Engineer: The target is a DUF4145 domain-containing protein from Katanobacteria: MFNFLKKLFGPGLFSTITKHNLTSAEEESIKIAWARVENYLSISSPSSLRQAVVEADKIFDKALKSLVKGETMGERLKNAKNLFRDYRDYQDVWEAHKIRNAIVHEDSYEAPYFVTKEAISKFKKGLSDIGISV

The starting minibinder is: SEELEKLLAKLRKALEMAKKVGIPEEFVEGAKADLKREKAEKGKISEKTVKALLDFVKSEVKKRNPGVDLN

This is the structural model for those sequences.
């Protein structure tokens, strides 16, 4: 069905991907911002761990906003599915995003260190899949 | 507390299943290290930490073994 409609109306009509590569300026901006994430993780206090996840999520979504359409990060992430090299990497970024949502929306949520470290690793691998090696 | 003991039992069971289905040892040891860290730093283990670790382990197991029920 989807491929039939693409043939009929062209790929632009049914594509939610706006471009396949970030510009050099976009890449550099993200790399600089990612250094802050690594610093928060190395500090490892509860507040720094929270900031590491929040900032990683924000940086990932900055890349998504440049590559795909969507009104929410959840929608953009769904629209970016085919940019990922591996379905597991896509699932992993969703799980990392859910941890960020728990941090923001649950008054008493506190992600343990290893859980936080894995969430950051998942965002980092996802960035690599969509074209940014940080 | 009774709720904490129930959560710890579930976490232990989830960690045992994780080992059986081939989850990397680093993940099992990482979850254990987080418990040790909280106990050392706060003098006790909170229900919230155990719940977060349980959710993490269940997710990693299910991702690799979609048919496994850990509830």

Analyst: All structures and outcomes here are computed predictions, not measurements.

Engineer: Suppose the binder has isoleucine in place of Asp34. Is it predicted to bind more poorly?

Analyst: Yes, far more poorly. From helix 2, Asp34 rests against the target's Pro112, Tyr113 and Phe114 and hydrogen-bonds to the Phe114 backbone. Isoleucine's side chain cannot make that bond, which may be why the mutant has no reliable pose. The starting design remains our reference, the best so far.

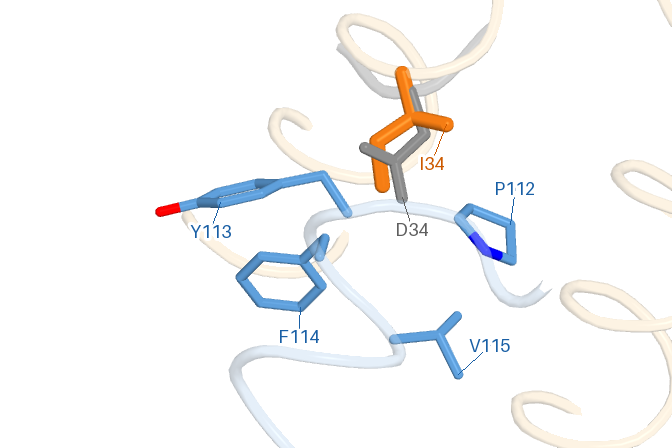
Isoleucine in place of Asp34, overlaid on the reference pose near target Pro112 to Val115, with the old side chain gray, the new orange and target residues blue. Each close-up shows one of several predicted models, with close polar atoms joined by dashes; the text counts only contacts that most of the models share.

Engineer: True or false: lysine in place of Arg37, alanine in place of Val50 and alanine in place of Ser59 change predicted binding very little.

Analyst: False; it improves, and this mutant becomes the reference. In helix 2, Lys37 gives up arginine's packing on target Tyr113. In helix 3, Ala59 loses serine's hydrogen bond to target Glu95, while position 50 has no lasting contact either way. Elsewhere, binder Ala31 and Phe56 gain contacts with target Phe114 and Ile99, respectively. Better hydrophobic seating may explain the gain, but no single mutation can be credited.

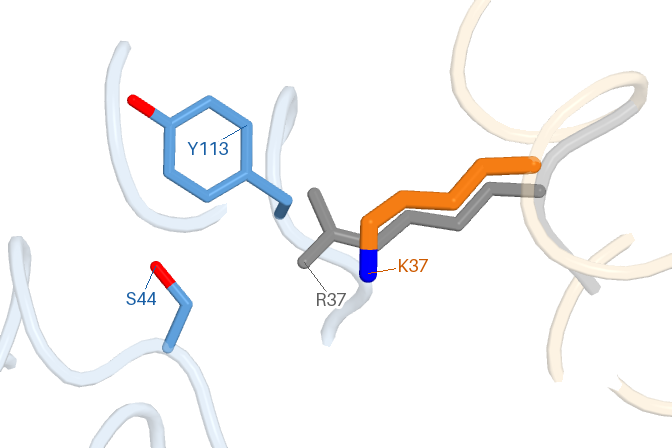
Lysine in place of Arg37, with target Ser44 and Tyr113.

Engineer: What is the expected effect of glutamine in place of Lys48, histidine in place of Ala59 and arginine in place of Lys63, all in helix 3?

Analyst: Essentially none, so the reference stays. Gln48 trades target Ser108 for Tyr109 and a hydrogen bond to Glu106. His59 hydrogen-bonds to target Asp92, and Arg63 adds a salt bridge to target Asp89. However, binder Ala31, Thr49 and Ala52 each lose a packing contact, perhaps cancelling those gains.

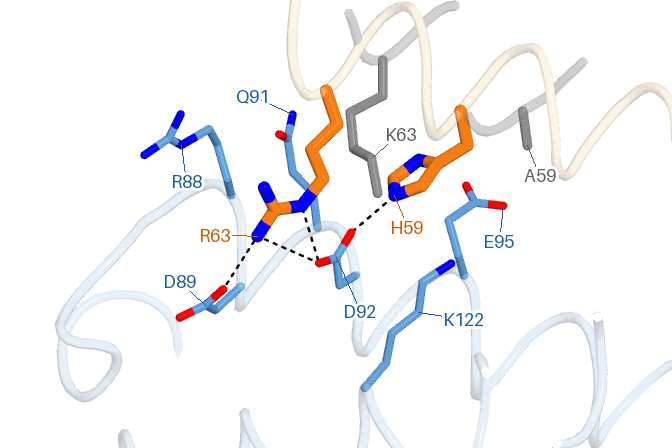
Arginine in place of Lys63 and histidine in place of Ala59, with target Asp89, Asp92 and Glu95.

Engineer: Is predicted binding enhanced by methionine in place of Phe27?

Analyst: No, diminished. Both side chains reach target Phe114 from helix 2, but binder Ala31 loses that contact, and binder Asp34 and Thr49 lose packing too. A rigid aromatic ring probably seats the helix better than flexible methionine.

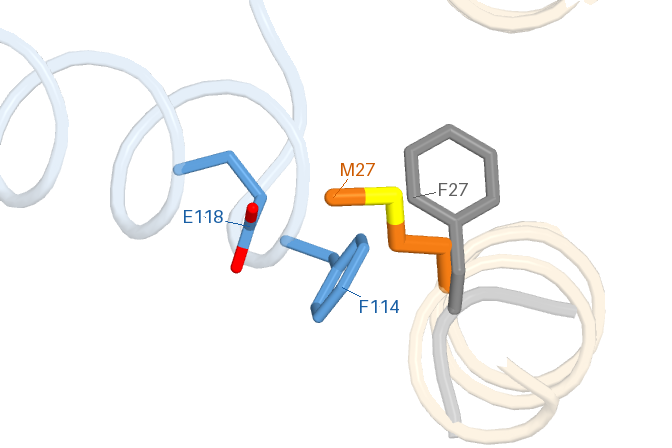
Methionine in place of Phe27, with target Phe114 and Glu118.

Engineer: Suppose we have tyrosine in place of Phe27, tryptophan in place of Glu60 and aspartate in place of Arg64. Is the predicted binder poorer?

Analyst: Yes, much poorer, with no dependable pose. Tyrosine brings a hydroxyl to the nonpolar contact with target Phe114. In helix 3, tryptophan removes Glu60's salt bridge to target Lys122, and aspartate replaces a positive charge near target Arg88. Their effects cannot be separated.

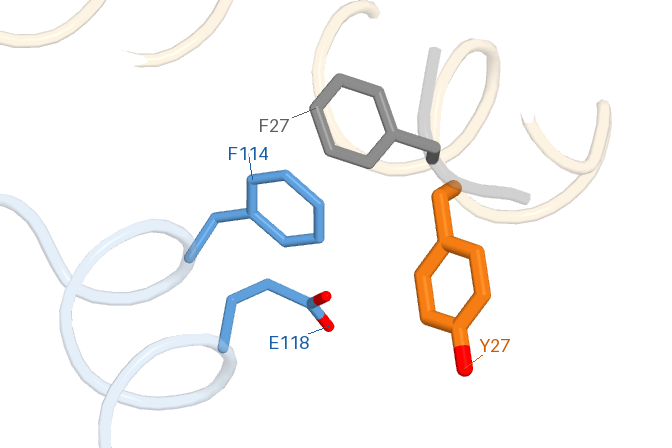
Tyrosine in place of Phe27, overlaid on the reference pose near target Phe114 and Glu118.

Engineer: True or false: glutamate in place of Arg64 changes predicted binding very little.

Analyst: True. A like-charge pairing with target Arg88 becomes a salt bridge, yet the reference is not bettered. Perhaps water screens this pair enough that its charges matter little.

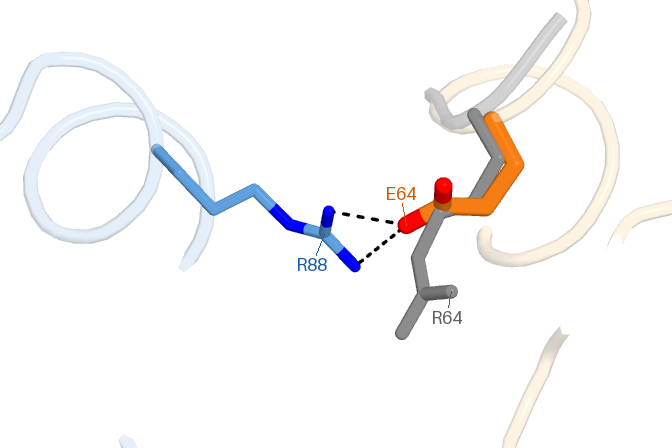
Glutamate in place of Arg64, with target Arg88.

Engineer: What is the expected effect of valine in place of Thr49?

Analyst: Enhanced binding, making this the new reference. Thr49, in helix 3, packs on target Pro112; valine also reaches target Glu110. Swapping a hydroxyl for a methyl keeps the shape and probably suits the nonpolar proline ring. Binder Lys42 also regains an earlier salt bridge to Glu110, and binder Asp34 adds a hydrogen bond to the target's Tyr113 backbone.

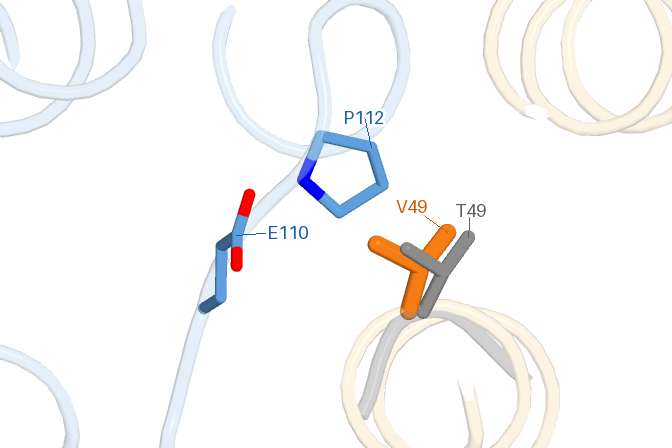
Valine in place of Thr49, with target Glu110 and Pro112.

Engineer: Is predicted binding enhanced by glutamate in place of each of Leu7, Phe27 and Gly30?

Analyst: No, greatly diminished, and the placement becomes uncertain. Phe27 packs on target Phe114 and Gly30, also in helix 2, grazes it, so two charges arrive at a hydrophobic patch. Leu7, in helix 1, has no steady target contact but may support the fold.

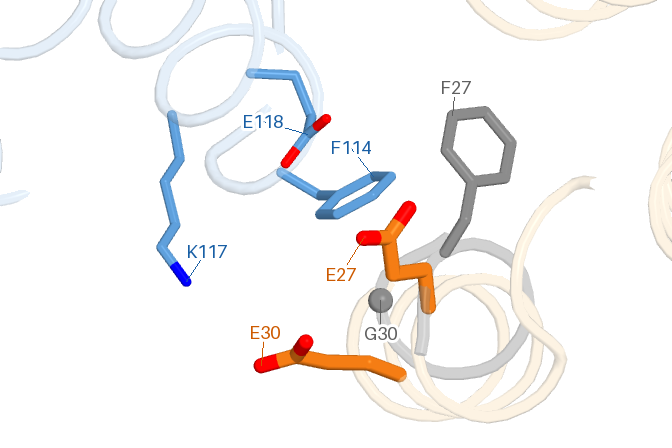
Glutamate in place of Phe27 and Gly30, overlaid on the reference pose near target Phe114, Lys117 and Glu118.

Engineer: Suppose helix 2 has lysine in place of Gly30, leucine in place of Lys32 and glutamate in place of Asp34. Is the predicted binder poorer?

Analyst: Yes, by a wide margin. Lys30 packs on target Phe114 but sits near the like charge of target Lys117. Glu34 keeps the backbone bond to Phe114 and loses its hold on target Tyr113. Position 32 stays off the interface. Repulsion or crowding could each contribute.

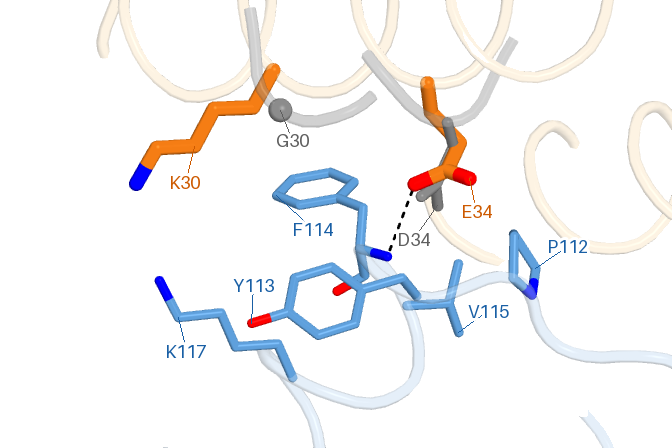
Glutamate in place of Asp34 and lysine in place of Gly30, with target Tyr113, Phe114 and Lys117.

Engineer: True or false: glutamine in place of Asp34, arginine in place of Lys37 and threonine in place of Ser46 change predicted binding very little.

Analyst: False; it improves, and all three carry forward into the reference. Gln34 keeps the backbone hydrogen bonds to target Tyr113 and Phe114 without a charge, which may make it easier to bury. Arg37 packs on Tyr113, which lysine only brushes. Loop position 46 stays clear of the target. The gain belongs to the set, especially since removing Arg37 also accompanies an earlier improvement.

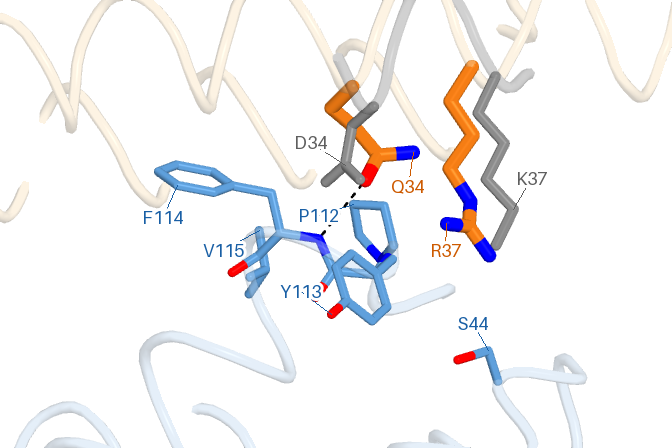
Glutamine in place of Asp34 and arginine in place of Lys37, with target Pro112, Tyr113 and Phe114.

Engineer: What is the expected effect of alanine in place of Gly30, leucine in place of Gln34 and serine in place of Lys48?

Analyst: Much weaker binding, with no trustworthy pose. Leucine, like isoleucine, cannot supply position 34's hydrogen bonds to the target backbone, a plausible cause. Alanine also adds bulk beside target Phe114, and serine shortens the side chain resting on target Ser108.

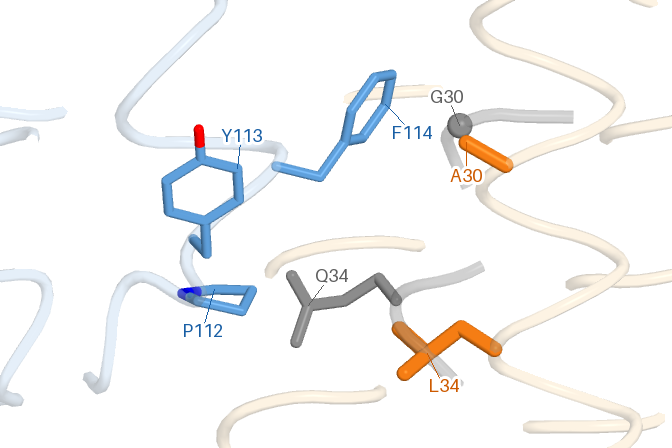
Leucine in place of Gln34 and alanine in place of Gly30, overlaid on the reference pose near target Pro112 to Phe114.

Engineer: Is predicted binding enhanced by tryptophan in place of Phe56, tyrosine in place of Ala59 and lysine in place of Glu60?

Analyst: No, sharply diminished, leaving no clear pose. Phe56, in helix 3, fits among target Ile99, Phe114, Val115 and Glu118, where tryptophan may be too large. Tyrosine adds bulk near target Glu95, and Lys60 would face target Lys122 with a like charge.

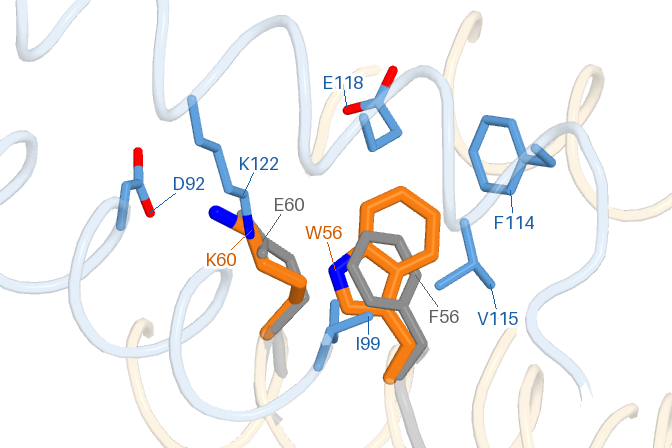
Tryptophan in place of Phe56 and lysine in place of Glu60, overlaid on the reference pose near target Ile99, Phe114 and Lys122.

Engineer: Suppose we have lysine in place of Gln34, arginine in place of Ala52 and serine in place of Phe56. Is the predicted binder poorer?

Analyst: Yes, far poorer, and it cannot be placed reliably. Lysine cannot accept hydrogen bonds from the target backbone, arginine may crowd target Tyr109 where Ala52 packs from helix 3, and serine removes Phe56's ring from its hydrophobic site. Any could be responsible.

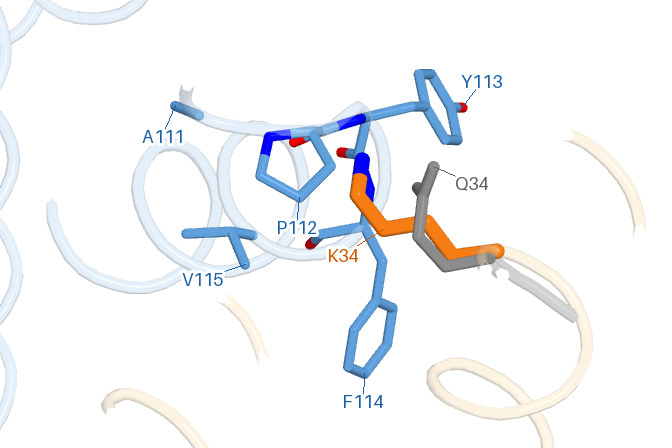
Lysine in place of Gln34, overlaid on the reference pose near target Ala111 to Val115.

Engineer: True or false: glutamate in place of Gln34, glutamate in place of Lys48 and threonine in place of Val49 change predicted binding very little.

Analyst: False; it deteriorates greatly. Glu34 keeps both backbone bonds, so those alone are not enough. Glu48 lets go of target Ser108, Thr49 scarcely reaches target Pro112, and binder Lys42 loses its salt bridge to target Glu110. The grip on this loop seems to loosen, perhaps partly because the new charges repel its acidic residues.

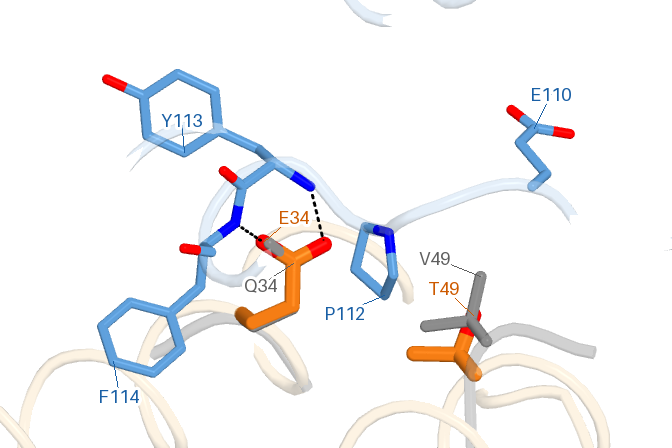
Glutamate in place of Gln34 and threonine in place of Val49, with target Glu110, Pro112 and Phe114.

Engineer: What is the expected effect of methionine in place of Lys42, valine in place of Lys48 and alanine in place of Val49?

Analyst: A large loss of binding, with the pose in doubt. All three positions hold the same target loop: Lys42, from helix 2, pairs with Glu110, Lys48 rests on Ser108, and Val49 covers Glu110 and Pro112. Removing the charges and shrinking the packing probably undoes that hold.

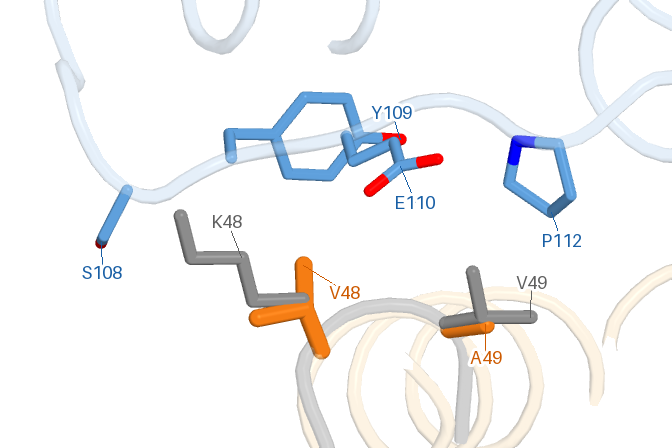
Valine in place of Lys48 and alanine in place of Val49, overlaid on the reference pose near target Ser108, Glu110 and Pro112.

Engineer: Is predicted binding enhanced by glutamate in place of Leu11, arginine in place of Gln34 and glutamate in place of Lys48?

Analyst: No, severely diminished, without a credible pose. Arginine is long and, unlike glutamine, cannot accept hydrogen bonds from the target's Tyr113 and Phe114 backbone. Glu48 again puts negative charge by the target loop. Leu11, in helix 1, is away from the interface, so a charge there might disturb the fold.

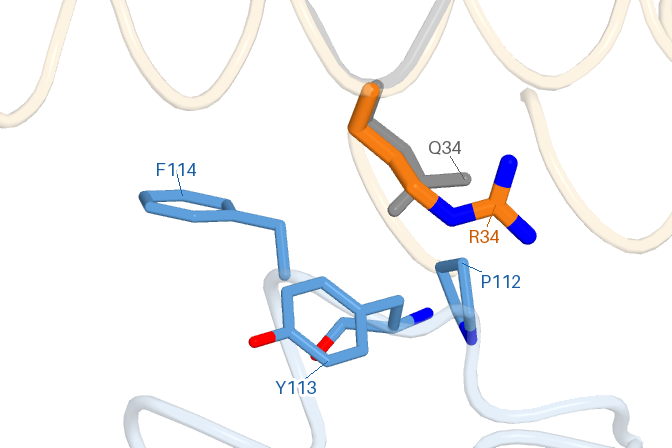
Arginine in place of Gln34, overlaid on the reference pose near target Pro112 to Phe114.

Engineer: Suppose we have glutamine in place of Glu60. Is the predicted binder poorer?

Analyst: Yes, far poorer, and no pose is convincing. Glu60 forms a salt bridge with target Lys122, despite lying near target Asp92. Glutamine keeps the size and removes the charge, suggesting that this bridge matters. That fits the mutants carrying tryptophan or lysine here.

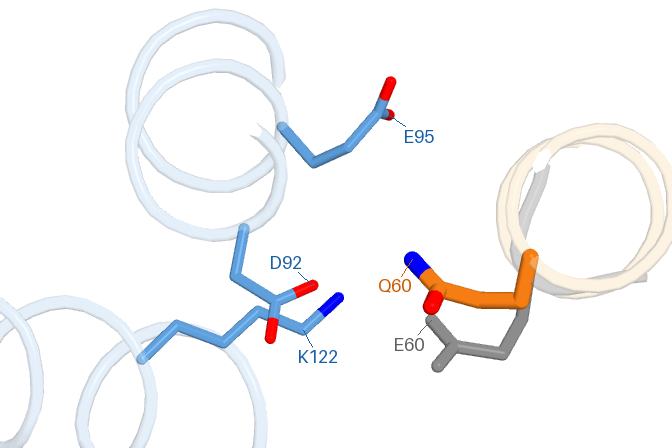
Glutamine in place of Glu60, overlaid on the reference pose near target Asp92, Glu95 and Lys122.

Engineer: True or false: glutamate in place of Gly30, lysine in place of Phe56 and serine in place of Ala59 change predicted binding very little.

Analyst: False; it deteriorates badly, with no settled pose. Glu30 and Lys56 both bring charge to the hydrophobic surface around target Phe114, where burial is probably costly. Ser59, near target Glu95, is a less likely cause, since the starting design has it.

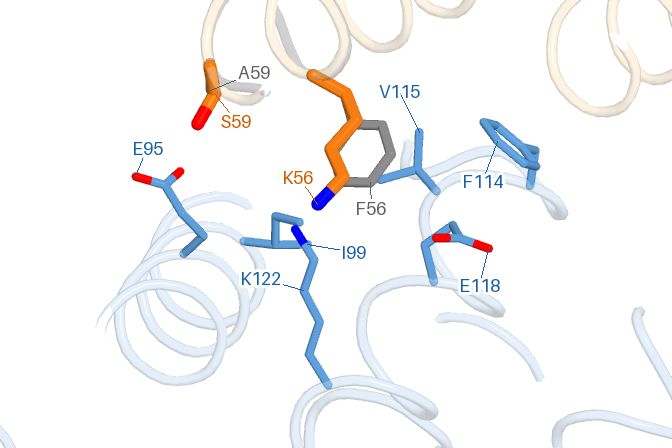
Lysine in place of Phe56 and serine in place of Ala59, overlaid on the reference pose near target Glu95, Ile99 and Phe114.

Engineer: What is the expected effect of histidine in place of Lys63?

Analyst: Little or none, so the reference stands. Lysine forms a salt bridge with target Asp92 but lies near the like charge of target Lys122. Histidine drops both, keeps packing on target Gln91 and hydrogen-bonds to target Glu95, apparently an even trade.

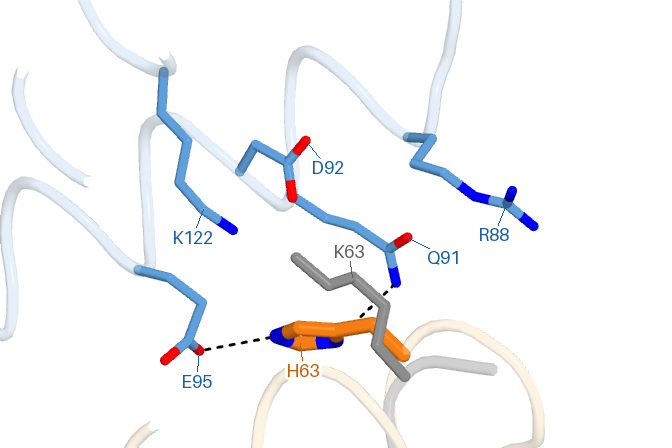
Histidine in place of Lys63, with target Gln91, Asp92 and Glu95.

Engineer: Which design is best overall?

Analyst: The reference with Gln34, Thr46, Val49, Ala50 and Ala59, and Arg37 restored. It has a confidently modelled interface and is predicted to bind far better than the start: SEELEKLLAKLRKALEMAKKVGIPEEFVEGAKAQLKREKAEKGKITEKVAKALLDFVKAEVKKRNPGVDLN

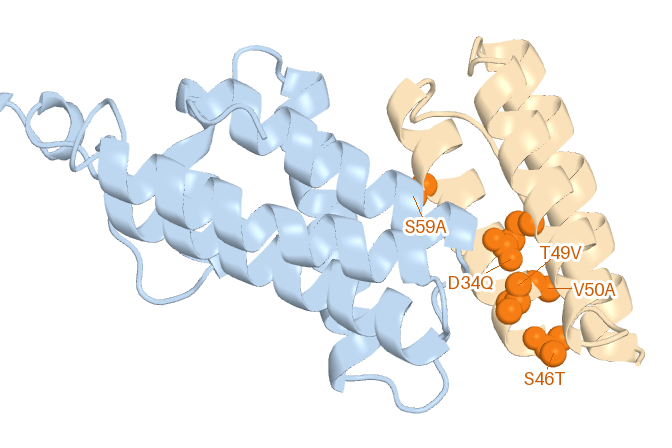
The final complex, with the target pale blue, the binder pale orange and side chains that differ from the start as orange spheres.

Engineer: What does this target want from a binder?

Analyst: The predictions favor covering the target's Phe114 patch with binder Phe27, Ala31 and Phe56, and a compact hydrogen-bond acceptor at binder position 34, glutamine or aspartate, against the target's Tyr113 and Phe114 backbone. They favor valine at 49 on target Pro112 and a negative charge at 60 facing target Lys122. Binder Lys42 and Lys48 appear useful along the target loop, though neither is changed alone. Binder positions 63 and 64 tolerate alternatives, and new polar contacts there bring no predicted gain.

The predictions disfavor hydrophobic or positively charged residues at binder position 34, methionine at 27 and loss of the charge at 60. Replacing Gly30 or Phe56, or adding charge beside target Phe114, also looks risky, though that evidence comes only from combined mutations.